# Fitting a minibinder to a helix and loop of dihydroneopterin aldolase

The surface covered by this binder lay on 7,8-dihydroneopterin aldolase from Mucilaginibacter and had two main parts: a short helix presenting a glutamate beside hydrophobic side chains, and a neighbouring loop containing two prolines. The binder was a helical protein of 72 residues. All structures and outcomes here were computed, and none was tested by experiment.

Target sequence: MVKVALQGVKFFAYHGFYPEEQVLGNHFIIDVSVEFPQQHHYSDDEIAHTINYEQLYAMVDTEMCHTRKLLETVVQGIIDRVKVAYTFAEIIKVSITKQNPPLAGEVAASFIQITYHKPNDDLQ

Starting binder: SRERRRRSRRLRREFHRYISRLPEVYKNGTLTREDVDELRDIYIYLKRNGILSRNQIERMEKLIEKLKEGVQ

Computed backbone of the complex, before any changes:
């Protein structure tokens, strides 16, 4: 299994359930990872045999530009986009961290993660 | 204090009254990203605690005045 990831991708964005959140904006951190079977020996130094970091970033950036109420919706949108682009992916993990969330208690950050596992085919 | 609590409640109401101007005030440069971050943090503190410190009141008052003016 090969794992390709972008870690600690920082955004200022307007996701939030309350109207004032969607006007004020906040700081978010995205982590995304994709795991897939190694089908190539990487000594041949070919980018076509791996996941392109620039394309992965662009998918995250695109979804972060669509303001949502729920952070789960943002994360799900990223997973769906990566899943379509990289059909060979076995595992996709996406997390979003929201700094200083407007909760009743003193909380440094809130965290949402969704993990996609490619369904098993009956073909074995 | 009672005065700080009264001013804090007034600032919360004014925040909600004028916050819709923030996109324009930010776009025209009257408020910086640091100002928006500060306003957000003070507002969240106010929402949690119901009362602001004297320093937070003074800073929030300045930021809200910039929202009211809309232009520099």

Initially, the binder's first helix rested on target Glu20, Val23 and Leu24, while its second reached from target Phe12 and His27 to the loop beginning at Asn100. In each round, a script mutated the parent, meaning the best design so far.

## The second helix across the site

Round 1, R40M+K47R, ranked far worse than the starting design. Binder Arg40 had lain against target Leu24 and hydrogen-bonded to Asn26, whereas Lys47 had only grazed the target. The variant could not be placed reliably. Methionine lacks arginine's hydrogen-bond donors, a plausible cause, although the two mutations were not separated.

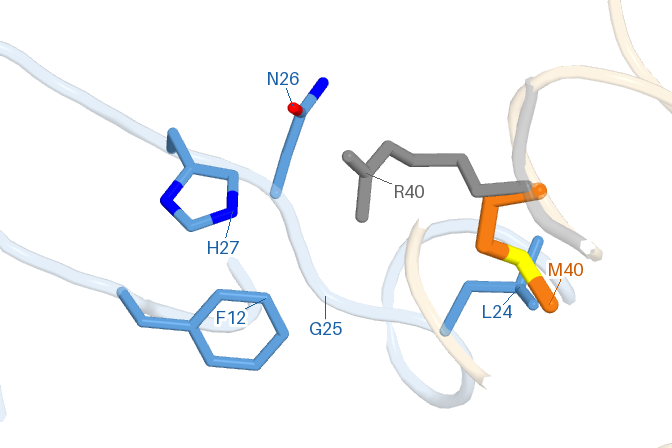
R40M is overlaid on the parent's pose, with the old side chain gray, the new one orange, and target residues including Leu24 and Asn26 blue. Dashes in these pictures mark polar contacts in a single prediction; the text counts only contacts that most of the models share.

D37E+R40K, in round 2, was predicted to be harmful. Binder Asp37 and Arg40 had hydrogen-bonded to target His27 and Asn26, respectively, and no dependable pose emerged after their replacement. Both charges were preserved, suggesting that reach or bonding geometry mattered.

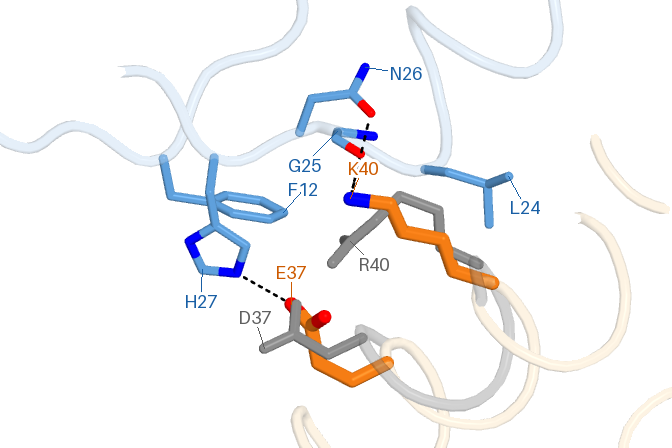
D37E+R40K is shown near target Leu24, Asn26 and His27.

Round 3 brought Y43F+R48W, which ranked far better and became the parent. Without its hydroxyl, binder residue 43 lost a hydrogen bond to target Glu20, but the ring now touched Leu24 and Pro102 as well, spanning helix and loop. Binder Trp48 kept arginine's bond to the target Pro101 backbone, lay against Asn100, Gly105 and Glu106, and bonded through its own backbone to Leu103 and Gly105. A nonpolar ring plausibly suited the space between leucine and proline, but either mutation could have supplied the gain.

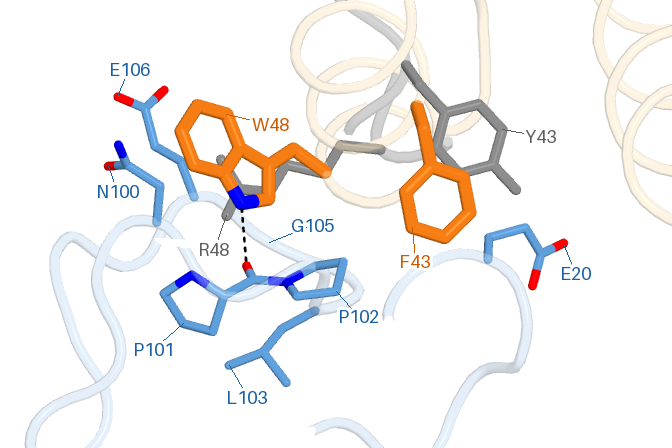
Y43F+R48W appears with target Glu20 and loop residues including Pro101, Pro102 and Gly105.

With F43H+I44Y, round 4 ranked worse. Binder His43 hydrogen-bonded to target Glu20 but gave up phenylalanine's packing. The binder shifted, and its Tyr44 met target Glu20, Leu24 and Pro102, where Ile44 had touched Asn100. A ring supplied from the neighbouring position was apparently a poor substitute.

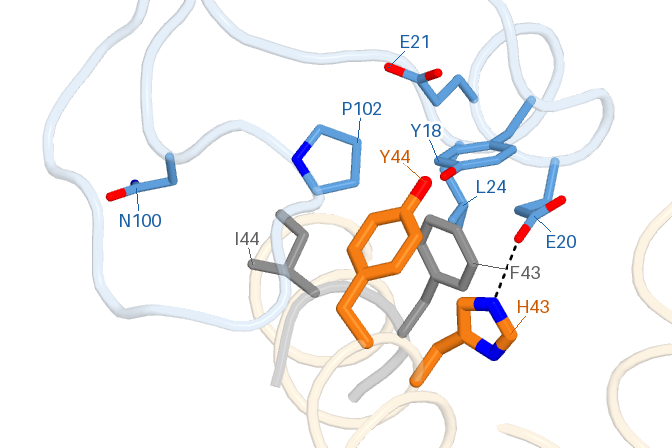
F43H+I44Y is drawn among target Glu20, Leu24, Asn100 and Pro102.

## Around target Tyr18 and the short helix

Round 5, I19V+K47R, was predicted to be helpful, and both mutations were kept. The smaller binder Val19 stayed against target Glu20 and Val23 but let go of Pro19, while binder His16 gained packing against Glu20. Binder Arg47 preserved lysine's contacts with target Tyr18 and Pro102 and added a hydrogen bond to the Pro102 backbone. That bond, or an easier fit for the first helix, may explain the improvement.

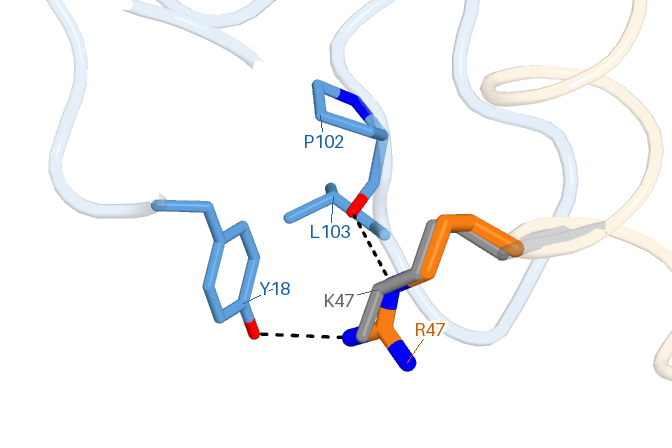
K47R is shown beside target Tyr18, Pro102 and Leu103.

H16L+R40S ranked far worse in round 6. Binder His16 had hydrogen-bonded to target Glu20, and binder Arg40 had by now been bonding to the backbone of target Leu24 and Gly25. Leucine's side chain cannot hydrogen-bond and serine has little reach, so both anchors were probably lost; the variant's placement was too uncertain to tell.

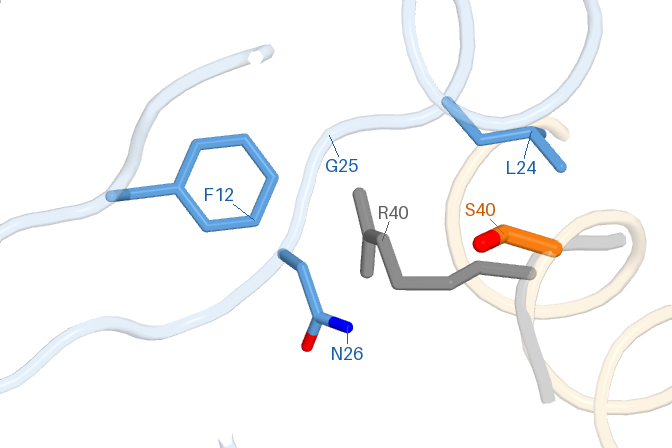
R40S is superimposed on the parent's pose near target Phe12, Leu24, Gly25 and Asn26.

Round 7 paired V19Y+F43L and was predicted to be very harmful. Binder Tyr19 retained only target Val23, and Leu43 only target Glu20. The pose moved, bringing binder Tyr26 onto the target and breaking the bond from binder His16 to Glu20. Extra bulk at 19 and the missing ring at 43 were both plausible causes.

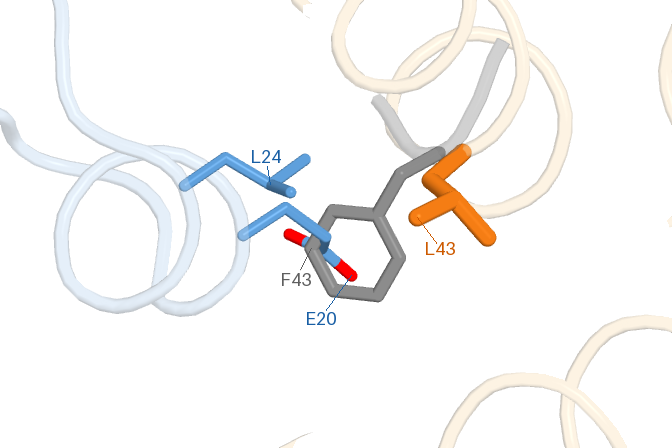
F43L appears with target Glu20 and Leu24, with the parent binder laid onto the new pose.

In round 8, F15L+H16N ranked far below the parent. Binder Phe15 had covered target Glu20 and Leu24, and His16 had rested on target Pro19 while bonding to Glu20. No trustworthy pose remained. The smaller replacements may have covered the short helix less well than the two rings.

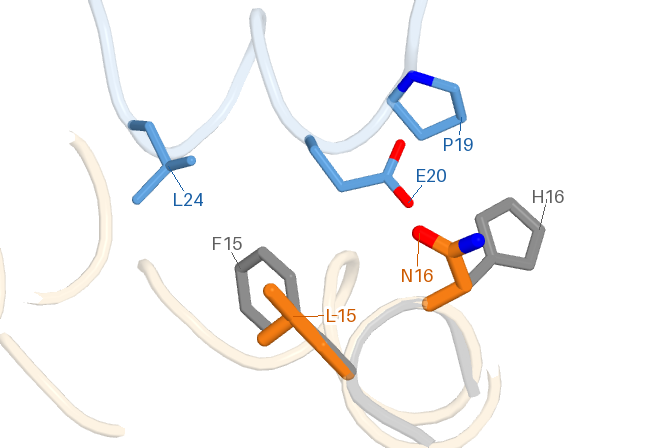
F15L+H16N is overlaid on the parent's pose beside target Pro19, Glu20 and Leu24.

## The loop's exposed backbone

R33K+W48Q ranked better in round 9 and was carried forward. Binder residue 33 lost only a faint contact with target Phe12. Binder Gln48 gave up tryptophan's packing but kept bonds to the backbone of target Pro101 and Gly105 and added one to Asn100. Binder Phe43 also gained target Tyr18, and Ile44 gained target Pro102. An amide both donates and accepts hydrogen bonds, which probably suited this polar edge.

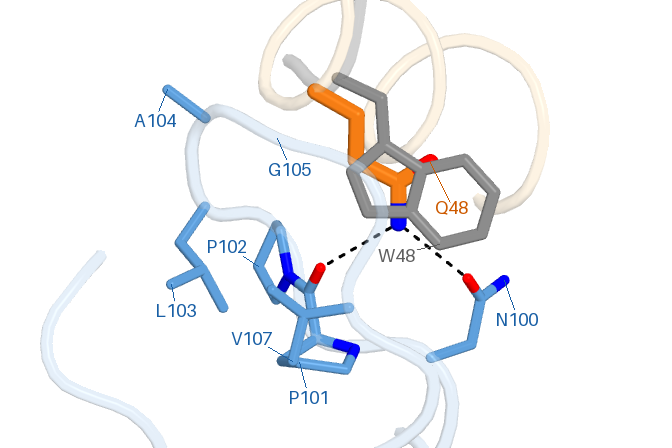
W48Q is shown against the target loop, including Asn100, Pro101 and Gly105.

Round 10, R47K+Q48R, was predicted to be harmful. Binder Lys47 still reached target Tyr18 and Pro102, but Arg48 exchanged glutamine's bonds to target Asn100 and Pro101 for one to the Val107 backbone. New contacts, including a salt bridge from binder Arg12 to target Glu20, apparently did not compensate.

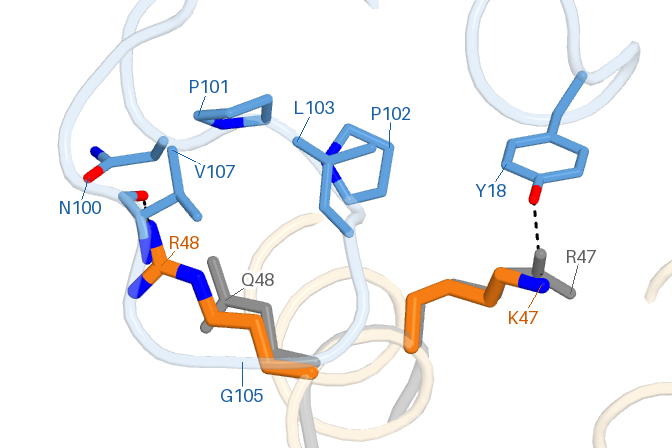
R47K+Q48R is drawn with target Tyr18, Asn100, Pro101, Pro102 and Val107.

A far worse ranking followed H16Q+Q48E in round 11. Binder His16 had held target Glu20, and Gln48 had held the loop; the variant had no reliable placement. Charged glutamate cannot donate a hydrogen bond to a backbone carbonyl such as that of target Pro101, though losing the histidine could have mattered as much.

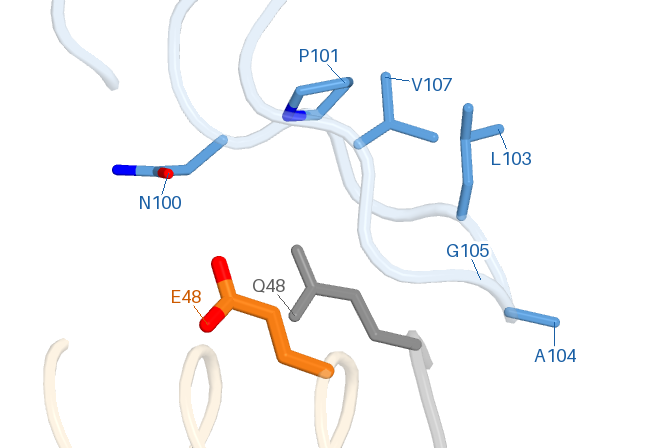
Q48E appears near target Asn100, Pro101 and Gly105.

## Target Val23, Leu24 and the adjoining loop

Round 12 introduced R40W+R47V, predicted to be very harmful. Binder Arg40 had bonded to the backbone of target Leu24 and Gly25, and Arg47 to target Tyr18. The new complex was too uncertain to interpret, but a rigid indole seemed unlikely to reproduce the flexible reach and multiple donors of Arg40.

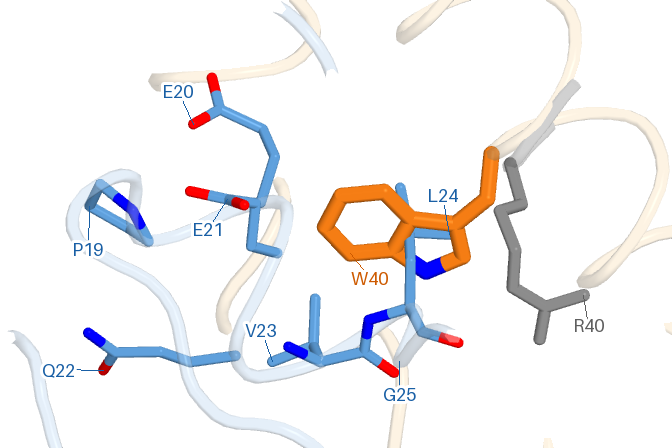
R40W is placed on the parent's pose alongside target Pro19 through Gly25.

V19I+L39F, in round 13, ranked worse. Binder Ile19 touched target Glu20 and Val23 just as valine had, so its contacts explained little. Binder Phe39 only skimmed target Leu24, against which Leu39 had packed. The larger side chain thus made less contact, perhaps because its flat shape fitted poorly.

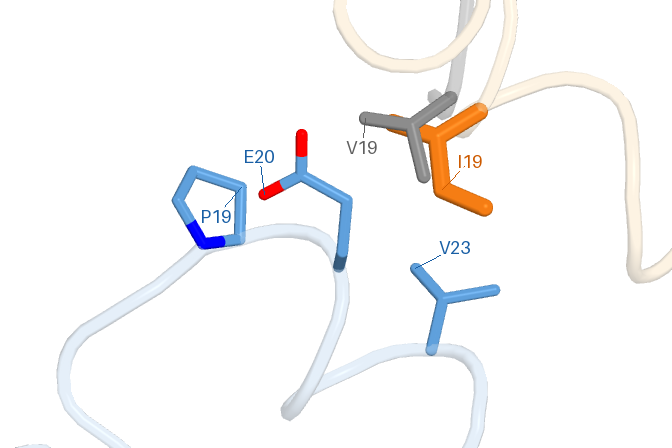
V19I is shown with target Pro19, Glu20 and Val23.

In round 14, P23K+Q48F ranked far worse. Binder Pro23 had sat against target Val23, and Gln48 had made side-chain hydrogen bonds to the loop that phenylalanine cannot form. No credible pose was found. Since tryptophan had been accommodated at 48, bulk alone was an unlikely explanation; the missing donor or the lost proline was more plausible.

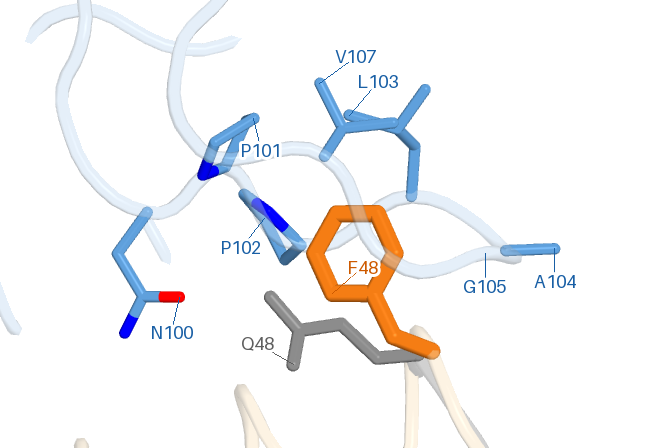
Q48F is overlaid on the parent's pose near target Asn100, Pro101 and Gly105.

## The loop from Pro102 to Glu106

Round 15, R47V+N49R, was predicted to be helpful and gave a new parent. Binder Val47 surrendered arginine's bond to target Tyr18 and nestled against the nonpolar Pro102 and Leu103. Binder Asn49 had made no lasting contact, whereas Arg49 packed against target Glu106 and formed a salt bridge with it. Either mutation could have helped, but valine's acceptance here pointed to R40W as the main problem in round 12.

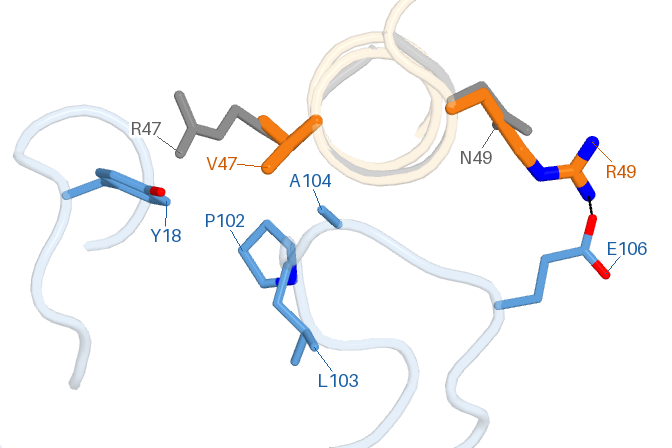
R47V+N49R appears with target Tyr18, Pro102, Leu103 and Glu106.

Q48R+K62Q ranked worse in round 16. Binder residue 62, on the third helix, had no steady contact before or after. Binder Arg48 kept the bond to target Asn100 and formed a salt bridge with Glu106, but lost the Pro101 bond, while binder Arg49 stopped packing against Glu106. The adjacent arginines may have competed for one glutamate.

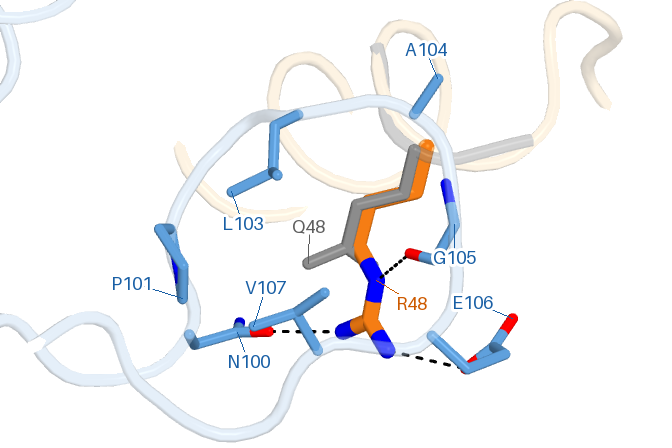
Q48R is drawn beside target Asn100, Pro101, Gly105 and Glu106.

## The whole interface

The best design came from round 15 and carried I19V+R33K+Y43F+K47V+R48Q+N49R relative to the start. It ranked far better than the starting binder, and its interface was predicted with confidence.

Final binder: SRERRRRSRRLRREFHRYVSRLPEVYKNGTLTKEDVDELRDIFIYLVQRGILSRNQIERMEKLIEKLKEGVQ

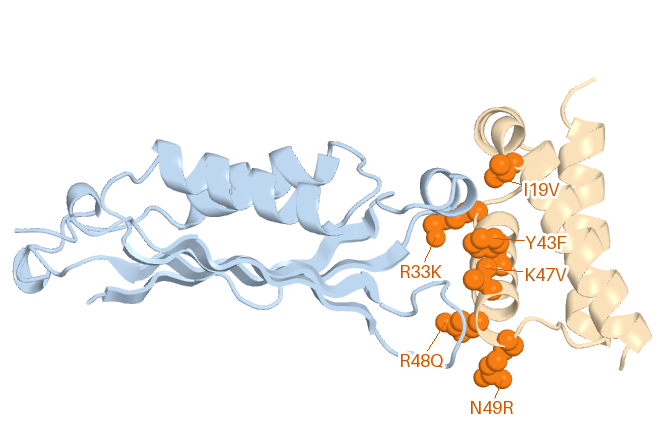
The final complex is shown with the target pale blue, the binder pale orange, and side chains that differ from the start as orange spheres.

Against the target's short helix, the predictions favored a closely fitted hydrophobic face of binder Phe15, Val19, Leu22, Pro23 and Leu39. Two polar anchors accompanied it: binder His16 for target Glu20, and the long binder Arg40 for the backbone of target Leu24 and Gly25. A nonpolar aromatic ring at binder position 43 joined this patch to the loop.

Along the loop, they favored aliphatic side chains at binder positions 44 and 47 around target Pro102, a neutral amide at 48 for target Asn100 and Pro101, and a positive charge at 49 for target Glu106. Because mutations came in pairs, these individual preferences remained inferences. The predictions argued against replacing binder His16 or Arg40, enlarging 19, 39 or 44, trading Phe43 for histidine or leucine, and putting a charged residue or phenylalanine at 48.